A nanobody against Dyella CutA

The nanobody in this run covered a patch of the divalent-cation tolerance protein CutA from Dyella that stretched from a pair of helices, across neighbouring loops, to strands bearing aromatic and acidic side chains. The structures and outcomes described here were all computed, and each statement about binding is a prediction rather than a measurement.

Target sequence: MPDDVLVCLSTCPGAETARALAETLVAEGLAACVNQLPGAISTYAWQGRLHSDPEVLLVIKTTAGRFEALRERLVALHPYEVPELVALPVVDGHATYLDWVRAHAAVGGDGPAPSPAP

Starting nanobody: EVQLVESGGGLVQPGGSLRLSCTASGMTSSIYLMGWYRQAPGNQRELAATIVGKDIILYADSVKGRFTISRDKNTVYLQMNSLKPEDTAVYYCHLMLDSLIGGAKEYWGQGTQVTVSS

A model of the two together, with the target as the first chain:
Amino acid sequence: MPDDVLVCLSTCPGAETARALAETLVAEGLAACVNQLPGAISTYAWQGRLHSDPEVLLVIKTTAGRFEALRERLVALHPYEVPELVALPVVDGHATYLDWVRAHAAVGGDGPAPSPAP
Amino acid sequence: EVQLVESGGGLVQPGGSLRLSCTASGMTSSIYLMGWYRQAPGNQRELAATIVGKDIILYADSVKGRFTISRDKNTVYLQMNSLKPEDTAVYYCHLMLDSLIGGAKEYWGQGTQVTVSS
């Protein structure tokens, strides 16, 4: 359903990229909130070699209805050609908070603006 | 090899202006972000201004409205107006390149001193 809440995970190479992505996605109404968690080390195998890169983890709160626009924008802004972006369904939560997410990541929404969450 | 050549620093009175420039050469891929960090004695290096992707501009709150960053191809400029003693720092050019899936390369200039003193 378009107003289903999603938690998305993405990673990026540094604080400036994280800030650019977070501010853009929120300001454009593609996400209600983006947490920027520094201190991640991403370990992966690529072309037969083991890599470990410092990264920032993004925890993105949005809706199913905004996801495709969010994906397109994030891919366009990301420094990687193949950026990490996965979506997880929210199966339950604090109803008032989930309503806040729906209001701030609404497709074509014309309803009253809720108060900003801290 | 990637080289960053900085210029434009110096001594200026409070309320004055300076323009920094930094030219990048030797890159093996496209510039993802380019900008300026600064470090005052005894402090951590902090963002002053950077351009991310095509046109996303980030400023530190402390310089908003007084500093303007711009970029022409591989050269980034920082116009610093209404300078305050608190702006006294070594200013470092900073560059990050695009990458495929991770391991984005970052590069730093040698730093140029900006001193704001009466």
């Amino acid at each position: 359903m378009p107003d289903d809440v999603l938690v998305c995970l993405s990673t990026c190479p540094g604080a400036e990229t994280a800030r650019a992505l977070a501010e853009t996605l929120v300001a454009e109404g593609l996400a209600a909130c983006v947490n920027q968690l520094p201190g991640a080390i991403s370990t992966y195998a690529w072309q037969g070699r083991l890599h470990s890169d410092p990264e920032v983890l993004l925890v993105i709160k949005t809706t199913a209805g905004r996801f495709e626009a969010l994906r397109e924008r994030l891919v366009a802004l990301h420094p990687y050609e193949v950026p990490e972006l996965v979506a997880l369904p929210v199966v339950d939560g604090h109803a008032t908070y989930l309503d806040w997410v729906r209001a701030h990541a609404a497709v074509g929404g014309d309803g009253p603006a809720p108060s900003p969450a801290p | 090899e990637v080289q960053l050549v900085e210029s434009g620093g110096g001594l200026v009175q409070p309320g004055g202006s300076l323009r920094l420039s930094c030219t990048a050469s030797g890159m093996t891929s496209s510039i993802y972000l380019m900008g300026w960090y600064r470090q005052a004695p005894g402090n951590q290096r902090e963002l002053a201004a950077t351009i991310v992707g095509k046109d996303i501009i980030l400023y530190a709150d402390s310089v908003k409205g007084r500093f303007t960053i711009s970029r022409d191809k591989n050269t980034v400029y920082l116009q610093m107006n209404s300078l305050k003693p608190e702006d006294t720092a070594v200013y470092y050019c900073h560059l990050m390149l695009d990458s495929l899936i991770g391991g984005a390369k970052e590069y730093w200039g040698q730093g140029t001193q900006v001193t704001v003193s009466s």

Residues are numbered sequentially along each chain, with no antibody scheme. At the start, the binder's CDR2 lay against the target's Glu16, Arg19, Ala20 and Leu77, while framework Tyr37 hydrogen-bonded to Glu16. Tyr32 in CDR1 rested on the target's Thr17, His78 and Pro79. CDR3 made backbone hydrogen bonds with the target's Pro79, Glu81 and Val82 and reached its Tyr44 and Trp46. Each candidate was built on the running best and compared with it.

The first candidate, Val52Ile + Asp98Lys, left predicted binding about level and was not kept. In CDR2, Val52 had sat against the target's Ala20, whereas isoleucine only grazed Ala20 and Glu16. In CDR3, lysine merely brushed the target's Pro79, as aspartate had, so the charge reversal found no partner.

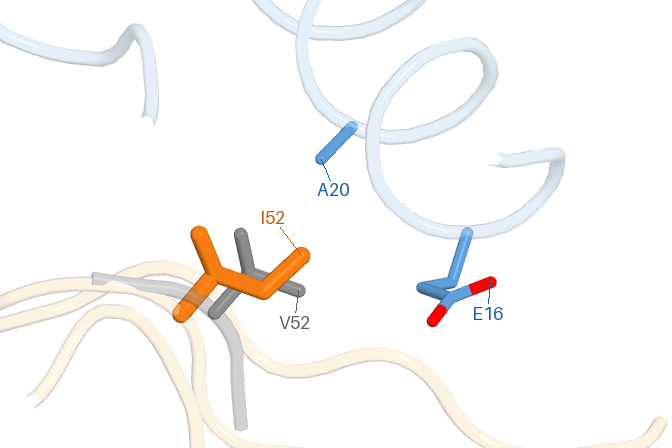
Val52Ile beside the target's Glu16 and Ala20, with the old side chain gray, the new one orange and target residues blue. These views use one predicted model apiece and draw its polar contacts as dashes; the text follows the consensus of the predictions, so the two can differ.

Thr50Val + Ala104Trp gave a large predicted loss and was dropped. The binder's Thr50 had touched the target's Glu16, and its Ala104 had touched Pro13. The candidate could not be placed reliably, leaving no new contacts to read. Losing a hydroxyl near an acid or crowding an indole into alanine's space could each have been responsible.

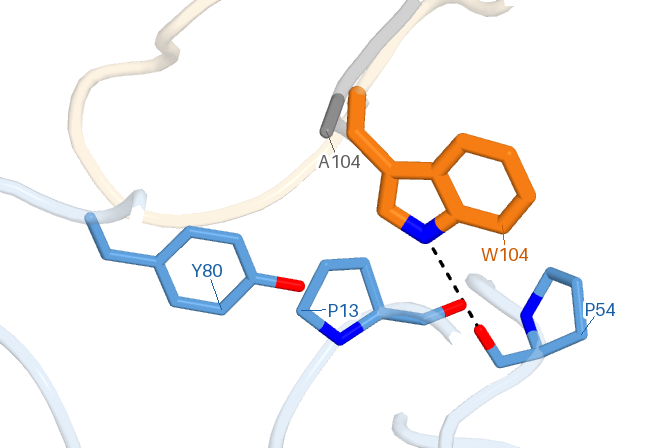
Ala104Trp with the target's Pro13, Pro54 and Tyr80.

Leu100Val, alone in CDR3, brought a predicted gain and became the running best. Like leucine, valine lay against the target's Trp46 and Glu81 and kept the backbone hydrogen bonds to Glu81 and Val82, while the binder's Ile101 lost touch with Val82. The contacts did not explain the gain, though a shorter side chain may have fitted more easily.

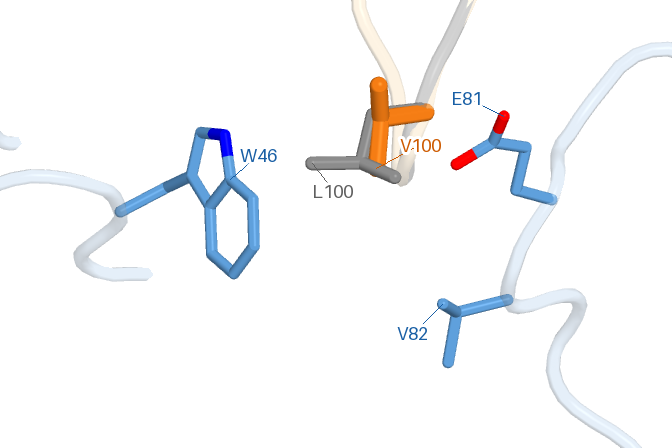
Leu100Val with the target's Trp46, Glu81 and Val82.

Next came Asp98Lys + Gly102Arg + Gly103Asn, a predicted gain that was carried forward. Gly102 had hardly met the target, but arginine formed salt bridges with its Glu55 and Glu84, hydrogen-bonded to Thr11 and lay along Ser42, Tyr44 and Tyr80. The binder's Lys98 stayed marginal, and Asn103 gave up glycine's backbone hydrogen bond to the target's Asp53. Arginine, a long cation suited to acids flanked by aromatic rings, seemed the likeliest contributor, although it was not tested alone.

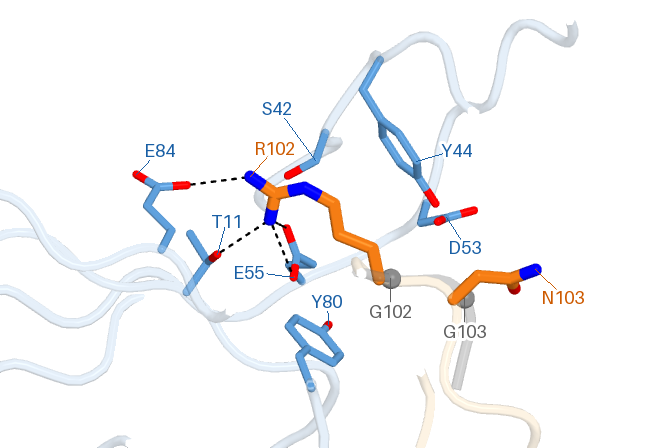
Gly102Arg + Gly103Asn among the target's Thr11, Tyr44, Asp53, Glu55, Tyr80 and Glu84.

With Val52Thr + Ser99Gly + Ile101Phe there was a large predicted loss, and the running best stood. Thr52 had only a faint contact with the target's Ala20, which valine had covered. Gly99 retained serine's backbone bonds, and Phe101 added the target's Tyr44 to isoleucine's contacts with Trp46 and Val82. Weaker nonpolar contact in CDR2, a looser CDR3 backbone or crowding by the ring might each have contributed.

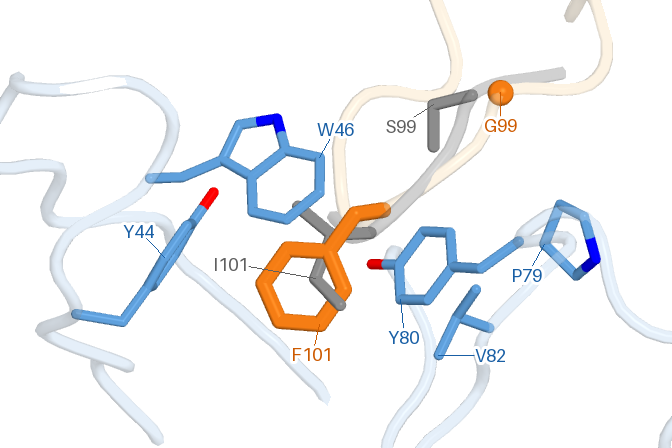
Ile101Phe and Ser99Gly with the target's Tyr44, Trp46, Pro79 and Val82.

Val100Leu + Arg102Gly + Asn103Ser was set aside after a predicted loss. Leu100 kept valine's backbone bonds, and Ser103 hydrogen-bonded to the target's Tyr44 and Asp53, which asparagine had only skimmed. Gly102, however, had none of arginine's salt bridges. The new bonds apparently could not offset removing the arginine and undoing the earlier valine edit.

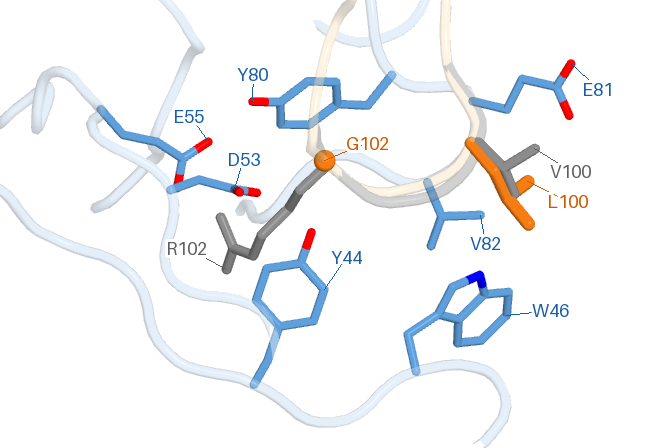
Arg102Gly and Val100Leu near the target's Tyr44, Trp46, Glu55 and Glu81.

Gly53Ile made no appreciable difference to the prediction and was not adopted. This CDR2 glycine had had no stable contact, and isoleucine reached the target's Leu77. The pairing was chemically reasonable, but an added hydrophobic contact was not enough by itself.

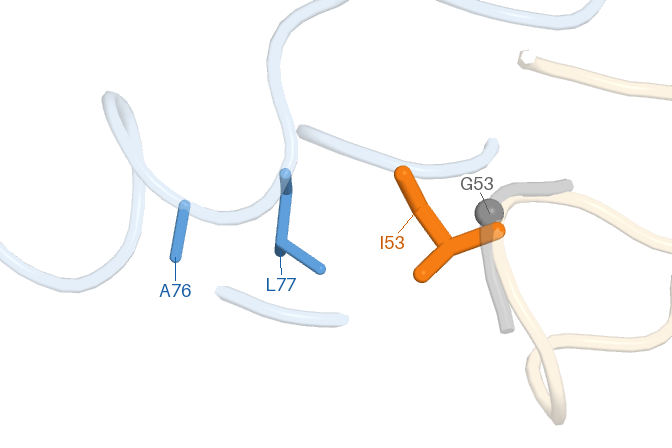
Gly53Ile beside the target's Ala76 and Leu77.

For Tyr59His + Ile101Leu the prediction was again essentially unchanged, so the running best remained. The binder's residue 59 bonded to the target's Arg19 through its backbone, which histidine could do as well as tyrosine. Leu101 kept isoleucine's contacts with the target's Trp46 and Val82 and added Tyr44, suggesting that either aliphatic shape would serve.

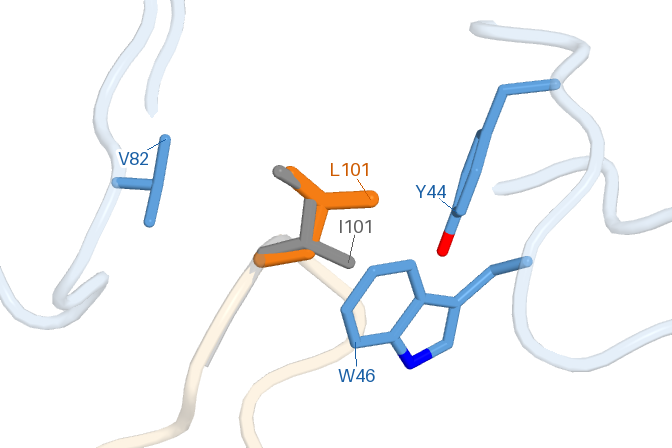
Ile101Leu with the target's Tyr44, Trp46 and Val82.

A large predicted loss followed Val52Ile + Val100Leu + Arg102Gly, which was discarded. Ile52 loosened the contact with the target's Ala20, and Leu100 touched its Glu81 and Val82 as well as Trp46. Gly102 left the target's Glu55 and Glu84 without their partner. Since Val52Ile had been tolerated in an earlier pair, the CDR3 reversions were the more probable cause.

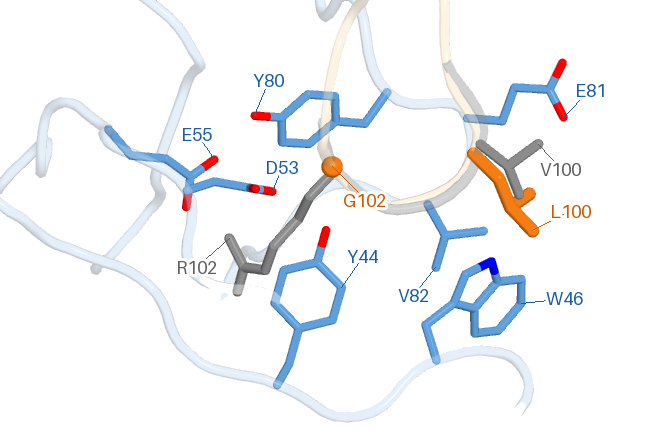
Val100Leu and Arg102Gly near the target's Trp46, Glu55, Tyr80 and Val82.

Ile56Val + Leu58Met + Val100Asn came out about even in predicted binding and was not retained. In CDR2, Val56 still met the target's Leu77, and Met58 kept Arg19 and Ala20 but lost Glu16. Asn100 stayed against the target's Trp46 without valine's backbone bonds, while the binder's Asp55 gained a salt bridge to the target's Arg73. These shifts may have cancelled out.

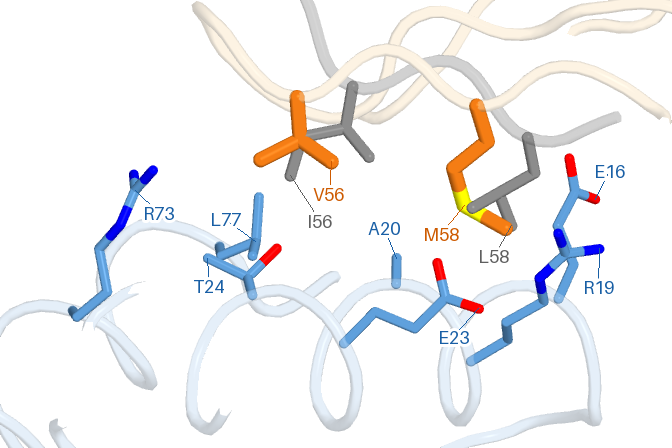
Leu58Met and Ile56Val with the target's Glu16, Arg19, Ala20, Arg73 and Leu77.

Thr50Arg + Ser99Val + Val100Tyr produced a large predicted loss and went no further. The original residues had touched the target's Glu16 and Trp46 and paired with its backbone between Pro79 and Val82. No trustworthy binding geometry emerged for their replacements. Every edit added bulk, so crowding was plausible, but it could not be assigned to any one position.

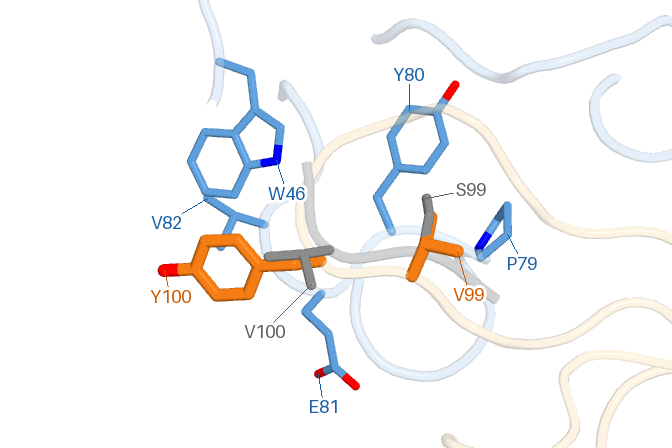
Val100Tyr and Ser99Val with the target's Trp46, Pro79, Glu81 and Val82.

The CDR2 candidate Val52Phe + Gly53Ile + Lys54Leu yielded a predicted gain and took over as the running best. Phe52 extended valine's contact with the target's Ala20 to Glu16 and Thr17. Where glycine and lysine had made no lasting contact, Ile53 met the target's Leu77 and Leu54 covered Ala76 and Leu77. Broader nonpolar coverage of the helices probably helped. Because Gly53Ile alone had been neutral, the gain appeared to need at least one of the other edits.

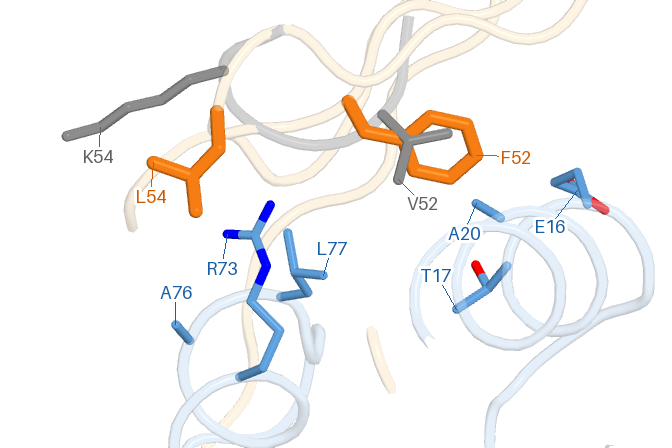
Val52Phe and Lys54Leu against the target's Glu16, Thr17, Ala20, Ala76 and Leu77.

Leu58Ile + Ser99Gly led to a predicted loss and was left behind. Ile58 kept the target's Arg19 and Ala20 but lost Glu16, as methionine had in a neutral candidate. Gly99 preserved the backbone bonds to the target's Pro79 and Glu81. Both candidates containing this glycine had now lost ground, hinting at a cost of flexibility, though neither isolated it.

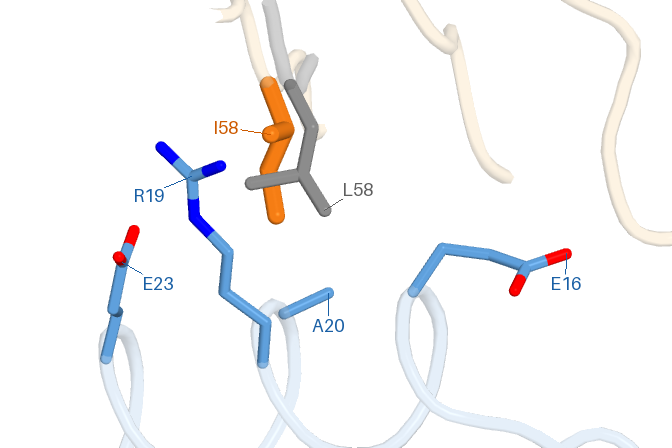
Leu58Ile with the target's Glu16, Arg19, Ala20 and Glu23.

Ser30Asp + Ala104Pro registered a predicted gain and became the running best. Residue 30 in CDR1 made no steady contact before or after. Ala104 had by then been only skimming the target, whereas proline settled against its Pro13 and Tyr80. The binder's Ile101 reached the target's His51, and Arg102 added a backbone bond to Tyr44, although Val100 lost its backbone bonds. Proline may have both filled space and steadied CDR3, but an indirect effect of aspartate was not excluded.

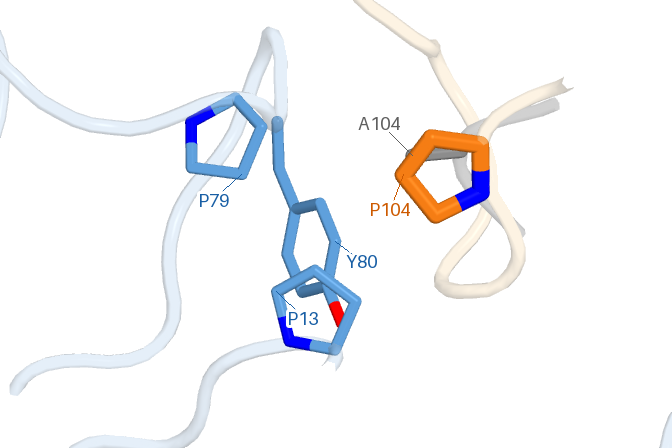
Ala104Pro with the target's Pro13, Pro79 and Tyr80.

Tyr32Arg + Leu58Gln + Lys98Leu incurred a large predicted loss and was not kept. Arg32 hydrogen-bonded to the target's backbone at Ala76 and His78, but of the ring's contacts with Thr17, Leu77, His78 and Pro79, only Pro79 survived. Gln58 bonded to the backbone of the target's Glu16 while losing Arg19. Leu98 lay closer to the target's Pro79 and Glu81 than lysine had. Trading broad packing for polar bonds at binder positions 32 and 58 may have outweighed that contact.

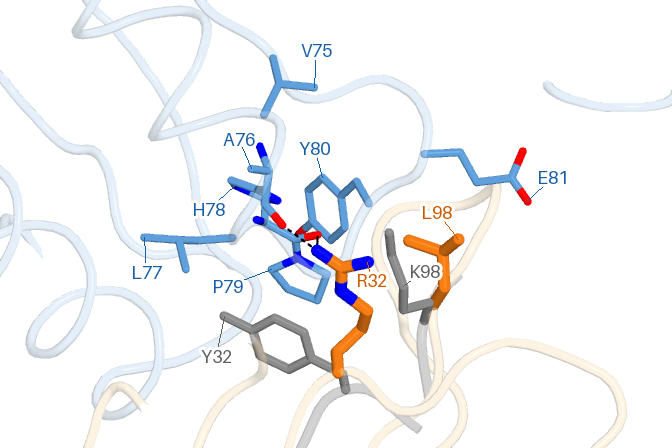
Tyr32Arg and Lys98Leu along the target's stretch from Val75 to Glu81.

Phe52Val + Val100Leu + Arg102Gly resulted in a large predicted loss, leaving the running best in place. Val52 kept the target's Ala20 but lost Glu16, and Gly102 forfeited arginine's salt bridges and hydrogen bonds. Leu100 restored the backbone bonds to the target's Glu81 and Val82, and the binder's Lys98 formed a salt bridge with Glu81, but these evidently did not compensate.

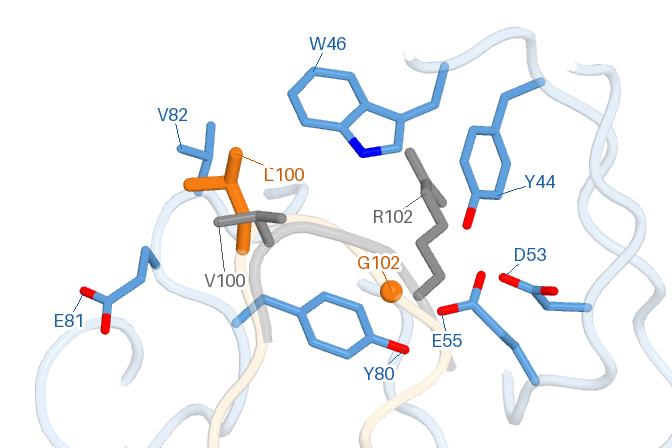
Arg102Gly and Val100Leu with the target's Tyr44, Trp46, Glu55, Glu81 and Val82.

The best design overall was the candidate that introduced Ser30Asp + Ala104Pro, which also carried Val52Phe + Gly53Ile + Lys54Leu + Asp98Lys + Leu100Val + Gly102Arg + Gly103Asn. It showed a large predicted gain over the start, with a confidently modelled interface.

Final nanobody: EVQLVESGGGLVQPGGSLRLSCTASGMTSDIYLMGWYRQAPGNQRELAATIFILDIILYADSVKGRFTISRDKNTVYLQMNSLKPEDTAVYYCHLMLKSVIRNPKEYWGQGTQVTVSS

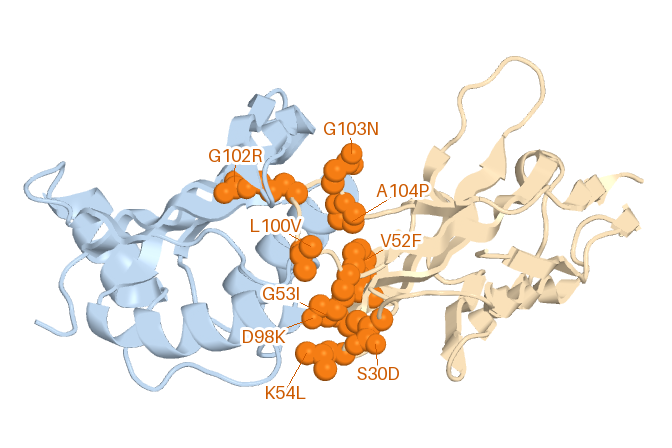
The whole final complex, with the target pale blue, the binder pale orange and side chains that differ from the start as orange spheres.

On the target's helices, the predictions favored nonpolar coverage of Ala20, Ala76 and Leu77, supplied by the binder's Phe52, Ile53, Leu54, Ile56 and Leu58. Binder Tyr32 beside the target's Pro79 and Tyr37 at its Glu16 completed that side. In CDR3 they favored Ser99 paired with the target's backbone, valine over leucine at 100, an aliphatic residue at 101 against the target's Trp46, and Pro104 against its Pro13 and Tyr80. They also favored Arg102 reaching the target's Glu55 and Glu84, although its removal was always accompanied by Val100Leu.

With the caution that these edits all came in combinations, the predictions argued against glycine at binder positions 99 and 102, large aromatics at 100, 101 and 104, replacing Thr50, and exchanging Tyr32 and Leu58 for polar side chains. The favored binder was nonpolar over the helices, compact through most of CDR3, and positively charged where it reached the target's acidic pair.